User: What does this starting nanobody look like on its target, a DUF1330 domain-containing protein from Alphaproteobacteria?

Target: MVMRISGFAGVVCAGLLSAACASVGDTAPVAASPAAETAPAYMLVLGQIHDRDAFMAGYASKLAPLYEKYGGTYLAVTGGPSVEILEGDYSAASVVIGKWKNMEAARAFWNSPEYAPLKAARIDNQWGDFDVILVQGLPEPD

Nanobody: QVQLVETGGGLVQPGGSLRLSCTASGFTVSNFFNTWYRQAPGKQRELVAVINPGDGATNYTDSVRGRFTISRDNTKNMVYLQMNSLKPEDTAVYYCNVIFSDSWGQGTQVTVSS

Computed backbone of the complex, before any changes:
């Protein structure tokens, strides 16, 4: 009864794939390419600082040596009016974008024994609330 | 609490030089990004220069690159902006700041006129 057609319409080129694309070869597995292995990672930290003096003294002031040790660099570090909301309901005033050599370097920082007590202090004392997102970037040109 | 006080502004002729100073208290300048901004009348405040925590790497907006130099003195907890080859378009109120702070000083006026 139902032909897979569905919607046949002209998507057919990709959809002519029927015959040829039934050949699975067109969907080659996504192998890790050499470029992907050299791709940087980006750590996005989005949120609010609640106790700025304590956040600066107990947490943020101690991050630069760890970034250097684990291969991180800051691309954007803002707190307050430097954040411009162009669309949407985002209200957080703090944005940090860190660049890491690769995903493994970023994870090594995040899980490091040096960072763990800083993370715990920030969270346990409620100095700020953040979403932290790690993203693999596009390969960089030479 | 974070406080920043700018000094060293003044009236200078085109081609002249000034050195601005930023006295910081409530934080250690070498642990944070420190910045200079400027605001000309009727314009938004714009970033001019930044100095990184730790190694002290610097960066500048294109309009001042090669003419302005940001530096710091960790023993005095101060940040500086050396401004050379000043132009009339550099006329503005200059502010220093530190990342993660929402506190601003009064700024210091720089006027470059012939």
């Amino acid at each position: 009864m139902v032909m897979r057609i569905s919607g046949f319409a002209g998507v057919v080129c990709a959809g002519l794939l029927s015959a040829a694309c039934a050949s699975v070869g067109d969907t080659a597995p996504v192998a890790a390419s050499p470029a992907a292995e050299t791709a940087p990672a980006y750590m996005l930290v989005l949120g609010q600082i609640h106790d700025r003096d304590a956040f600066m003294a107990g947490y943020a002031s101690k991050l630069a040596p760890l970034y250097e040790k684990y291969g991180g660099t800051y691309l954007a570090v803002t707190g307050g009016p430097s954040v411009e909301i162009l669309e949407g309901d985002y209200s957080a005033a703090s944005v940090v974008i860190g660049k890491w050599k690769n995903m493994e370097a970023a994870r090594a920082f995040w899980n490091s024994p040096e960072y763990a007590p800083l993370k715990a202090a920030r969270i346990d004392n409620q100095w700020g609330d953040f979403d932290v997102i790690l993203v693999q970037g596009l390969p960089e040109p030479d | 609490q974070v406080q920043l006080v700018e000094t060293g502004g003044g009236l200078v002729q085109p081609g002249g030089s000034l050195r601005l100073s930023c006295t910081a208290s409530g934080f250690t300048v070498s642990n944070f990004f420190n910045t200079w901004y400027r605001q000309a009348p009727g314009k938004q405040r714009e970033l001019v220069a930044v100095i990184n925590p730790g190694d002290g790497a610097t960066n500048y907006t294109d309009s001042v690159r090669g003419r302005f130099t940001i530096s710091r003195d960790n023993t005095k907890n101060m940040v500086y902006l050396q401004m050379n080859s000043l132009k009339p378009e550099d006329t503005a109120v200059y502010y220093c700041n530190v990342i993660f702070s929402d506190s601003w000083g009064q700024g210091t006026q720089v006027t470059v006129s012939s």

Advisor: All structures and outcomes here are computed, not measured. With each chain numbered sequentially, CDR3's F100 nestles among target I49, F55, M56, A60, V77 and V96 and makes a backbone hydrogen bond to target R52, which also forms a salt bridge with binder D102. In CDR1, F32 lies against target M56, A60 and S61, and F33 against target Y74 and V77.

User: What does N31D/G54I do?

Advisor: The model finds it more likely to bind, so it becomes the baseline. D31 touches target S61 as the asparagine did. G54 had no stable contact, whereas I54 reaches target A64, Y67, E68 and Y74. That added hydrophobic coverage plausibly explains the gain, though neither mutation is tested alone.

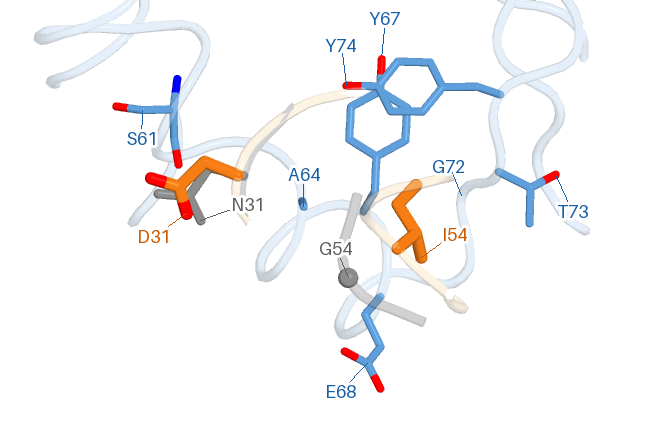
N31D/G54I near target S61, A64, E68 and Y74, with old side chains gray, new ones orange and target residues blue. The close-ups each come from a single predicted structure, whose polar contacts are dashed; a bond that most other predictions lack is treated as absent in the text.

User: And F100E/D102W?

Advisor: Binding becomes less likely, by the model. Of F100's partners, E100 keeps only target F55 and A60, and a charge probably suits this greasy patch poorly. W102 touches target R52 and G79 but cannot form the salt bridge.

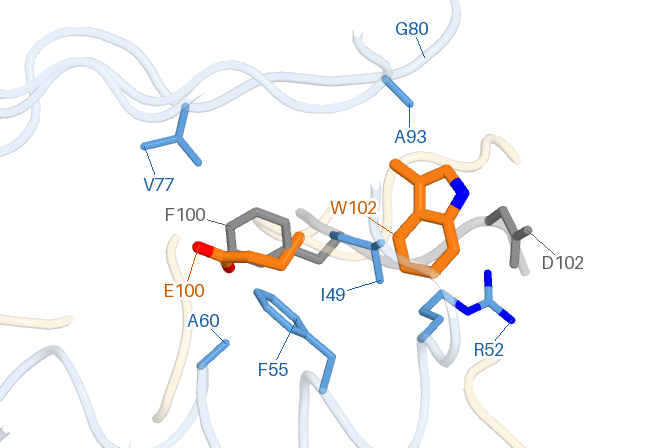
F100E/D102W beside target I49, R52, F55 and A60.

User: What about F32M/F100I?

Advisor: This variant is predicted to be far less likely to bind. The model finds no reliable placement, leaving no contacts to compare. Both rings lay against target M56 and A60, so hydrophobicity without their shape may be insufficient.

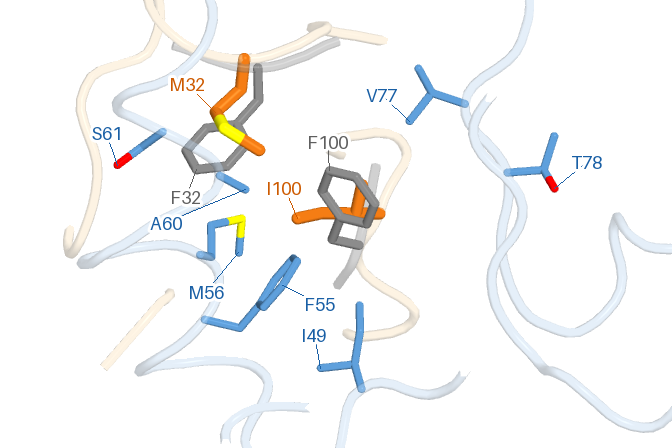
F32M/F100I with target F55, M56, A60 and V77.

User: How does F32Y/I99M fare?

Advisor: Its modelled chance of binding falls sharply. Y32 retains the old contacts and hydrogen-bonds to target M56's backbone, while M99 adds target Y74 to V77. But the nanobody shifts, parting F100 from target M56 and loosening D102's contact with target R52, which may outweigh the additions.

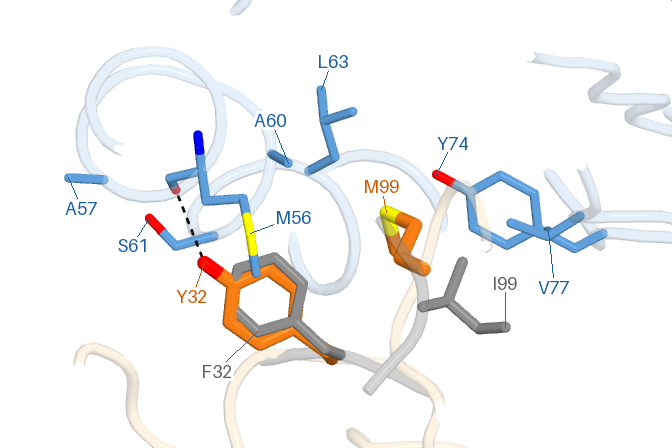
F32Y/I99M near target M56, A60, Y74 and V77.

User: Next, F27Y/S101P?

Advisor: The model rates it much less likely to bind. Y27 leans on target M56, which F27 only grazed, and P101 adds target R52 to M56. However, neighboring F100 loses its backbone hydrogen bond and its hold on target M56 and A60. Proline may constrain CDR3 unfavorably.

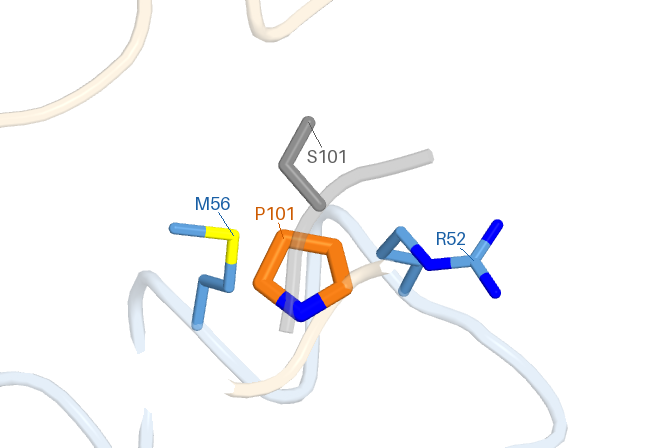
S101P beside target R52 and M56.

User: What happens with F32P/D102N?

Advisor: Binding is far less likely in the prediction. P32 merely brushes target M56, giving up A60 and S61, and neutral N102 loses the salt bridge. The nanobody moves and D31 pairs with target R52 instead, apparently a poor exchange.

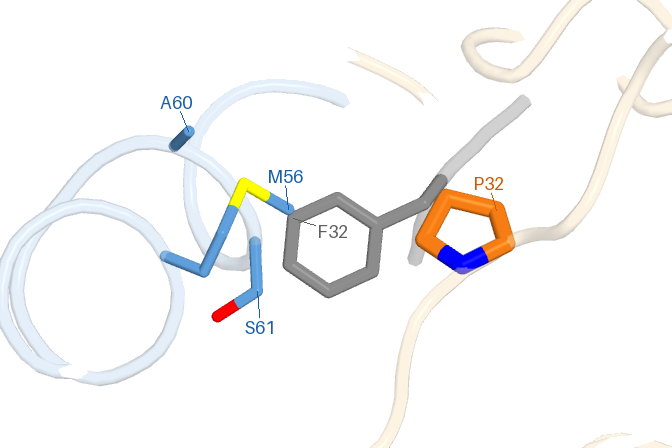
F32P near target M56, A60 and S61.

User: And I54T/F100L?

Advisor: The pair is less likely to bind, by the model. T54 keeps only target E68, and L100 only target I49 and F55. Both smaller side chains cover less hydrophobic surface, a plausible cost.

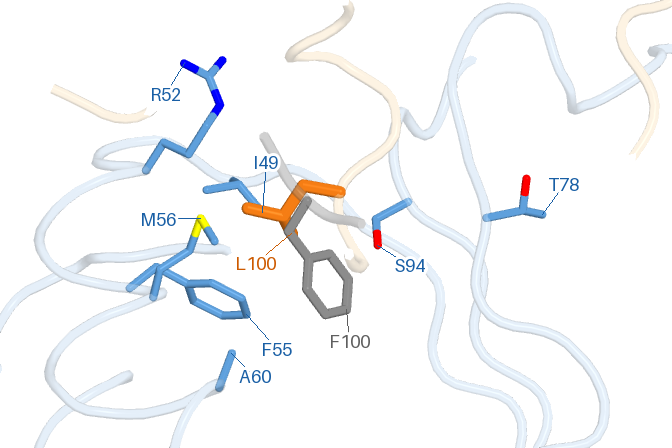
F100L among target I49, F55, M56 and A60.

User: What does I99N/S101V change?

Advisor: The predicted likelihood of binding is about the same, so the baseline stays. N99 still touches target V77, and V101 adds target I49 and R52 to M56. Framework Y37 gains a hydrogen bond to target T78, while F100 loses its own to target R52 and leaves M56. These changes may cancel.

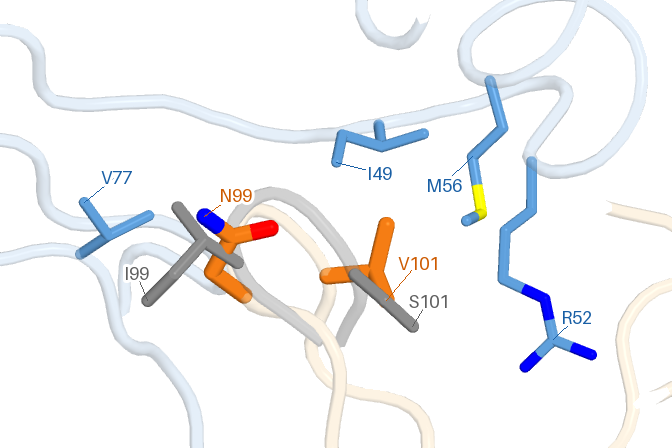
I99N/S101V near target I49, R52, M56 and V77.

User: How about F33P/I54G?

Advisor: This lowers the modelled chance of binding. P33 keeps target Y74 but loses V77, and restoring glycine removes all of I54's contacts. That fits a useful role for isoleucine, although proline may share the blame.

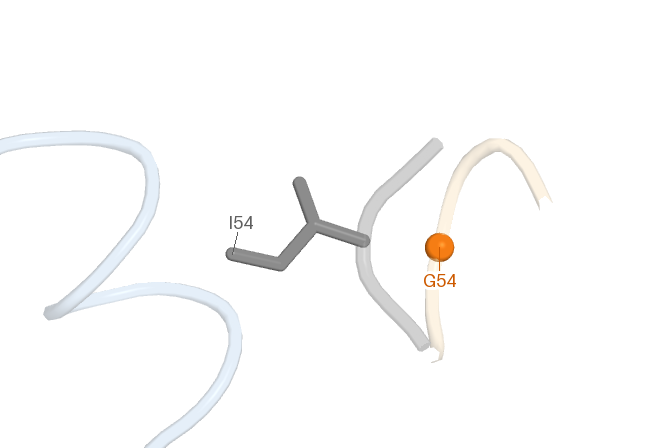
A close-up of I54G.

User: And F32Y/F33M?

Advisor: The model considers it less likely to bind. Y32 again hydrogen-bonds to target M56's backbone, M33 retains target Y74 and V77, and binder N52 gains hydrogen bonds. Although V98 leaves target M56, the contacts don't clearly explain the decline.

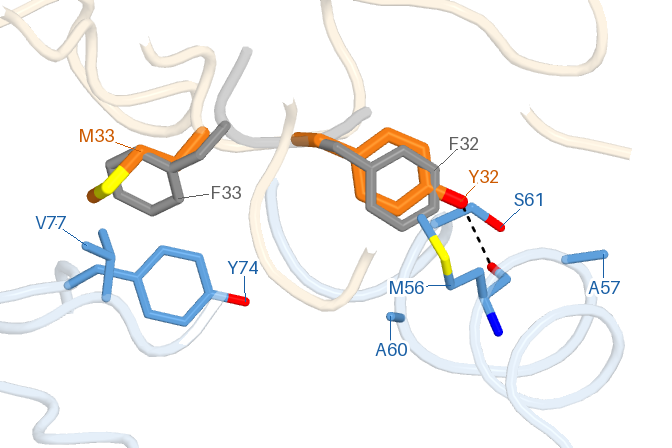
F32Y/F33M against target M56, A60, Y74 and V77.

User: What comes of F27Y/F32G?

Advisor: Predicted binding becomes less likely. Y27 settles against target M56, but G32 has no side chain to cover target A60 and S61, and both V2 and F100 lose M56. The tyrosine seemingly cannot compensate.

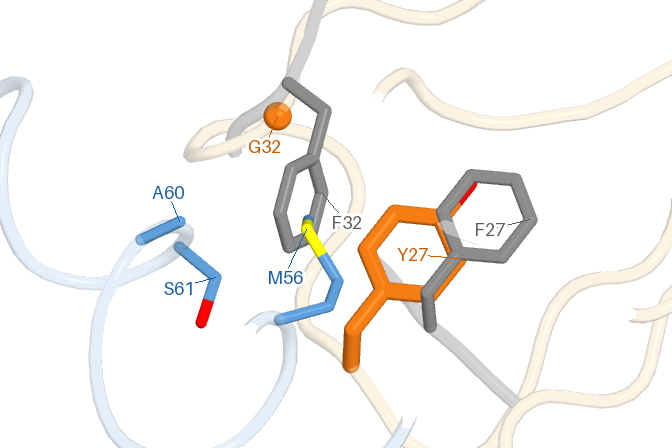
F27Y/F32G near target M56, A60 and S61.

User: And F32Y/I54F?

Advisor: It is far less likely to bind, by the model. No dependable pose emerges, so contacts offer no explanation. Two enlarged side chains might crowd the target's helical surface.

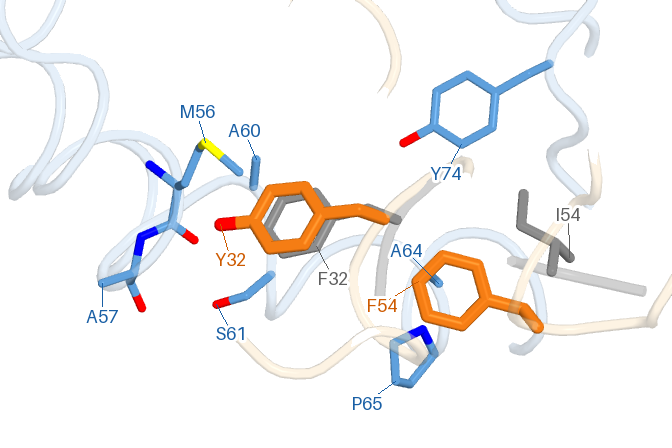
F32Y/I54F overlaid on the earlier pose, near target M56, S61, A64 and Y74.

User: What about F32L/F100H?

Advisor: The model puts its chance of binding lower. L32 holds target A60 and S61 but loses M56. H100 preserves the backbone hydrogen bond and several partners, but not target A60 or V96. A smaller, more polar ring may fill this patch less well.

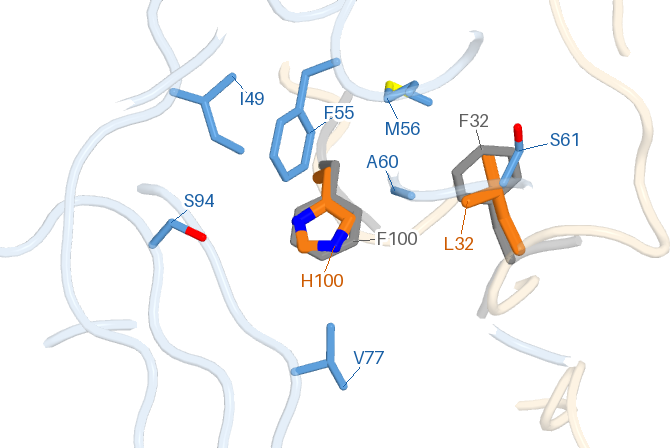
F32L/F100H among target F55, M56, A60 and V77.

User: How does I99G/S103I do?

Advisor: It is more likely to bind, by the model, and becomes the baseline. G99 nearly lets go of target V77, while I103 lies against target R52 and M56, where serine had no stable contact. The nanobody shifts: V2 reaches target R52 and D53, Y37 hydrogen-bonds to target T78, and F100 loses target F55 and its bond to R52. Isoleucine's packing, glycine's flexibility or both may be responsible.

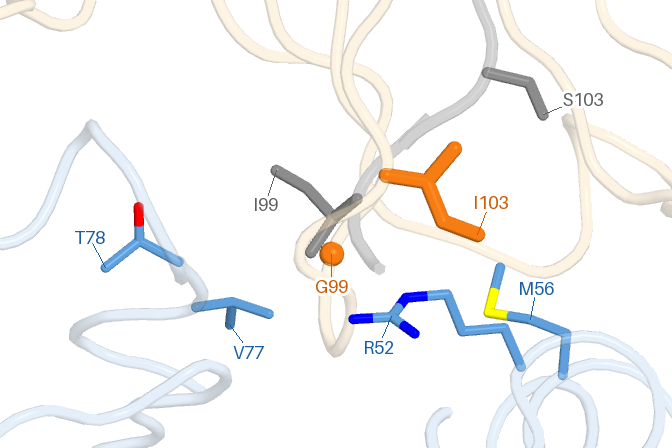
I99G/S103I near target R52, M56, V77 and T78.

User: And N52R/D55G, in the binder's CDR2?

Advisor: Binding is predicted to be more likely, and both mutations join the baseline. Neither position holds a steady target contact before or after, so the effect looks indirect. Backbone-to-backbone hydrogen bonds appear from S101 to target G79 and from D102 to target A93, and V98 regains target M56 as F27 loses it. How CDR2 causes this is unclear.

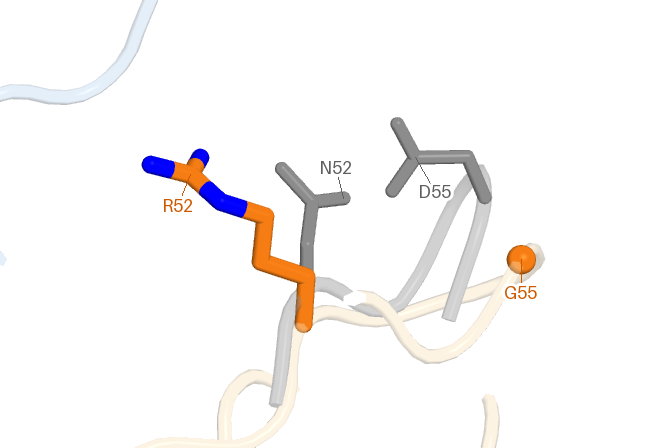
A close-up of the binder's N52R/D55G.

User: What does I54R/S101Y do?

Advisor: The model makes it much less likely to bind. R54 keeps target A64 and P65 and adds a salt bridge to target E68. Y101 reaches target I49, F55, M56 and A60, but both new backbone bonds disappear and F100 loses A60. The bulky tyrosine may displace CDR3.

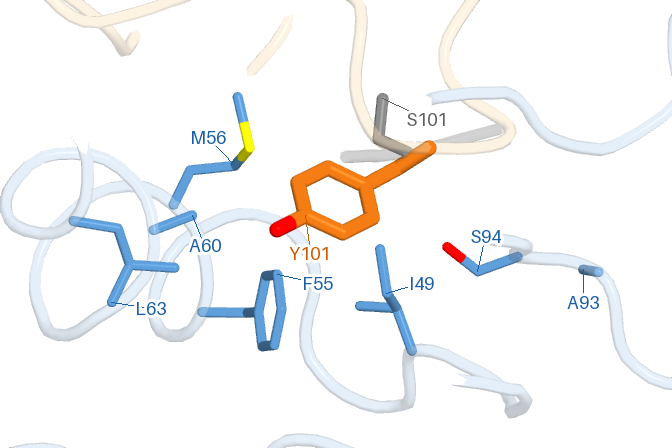
S101Y among target I49, F55, M56 and A60.

User: Which design is best overall, and what does this target want?

Advisor: The best carries N31D/N52R/G54I/D55G/I99G/S103I. It is predicted to be far more likely to bind than the start, with a confidently modelled interface.

Final sequence: QVQLVETGGGLVQPGGSLRLSCTASGFTVSDFFNTWYRQAPGKQRELVAVIRPIGGATNYTDSVRGRFTISRDNTKNMVYLQMNSLKPEDTAVYYCNVGFSDIWGQGTQVTVSS

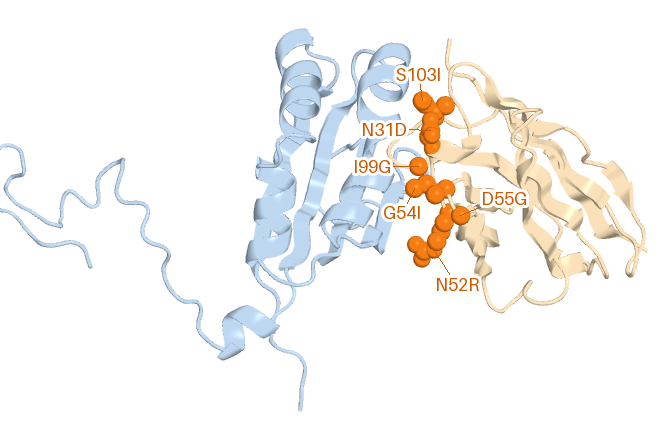
The final complex, with target pale blue, binder pale orange and changed side chains as orange spheres.

The predictions favor phenylalanines on the target's hydrophobic face: F32 on target M56, A60 and S61, F33 on target Y74 and V77, and F100 now on target A60, Y74, V77 and V96. Every variant replacing one fares worse, though mutations always come in pairs, leaving individual contributions uncertain.

Around these rings, the model prefers branched hydrophobic side chains, I54 by target A64 and P65 and I103 by target R52 and M56, plus acidic D102 opposite target R52. Flexible G99 and small S101 accompany CDR3's backbone bonds to target G79, A93 and S94, while framework Y37 and W104 hydrogen-bond to target T78 and G79.

The predictions argue against proline at binder positions 32, 33 and 101, tyrosine at 32 or 101, and losing the charge at 102. An extra hydrogen bond or salt bridge appears to be of little use when it comes at the expense of the central contacts.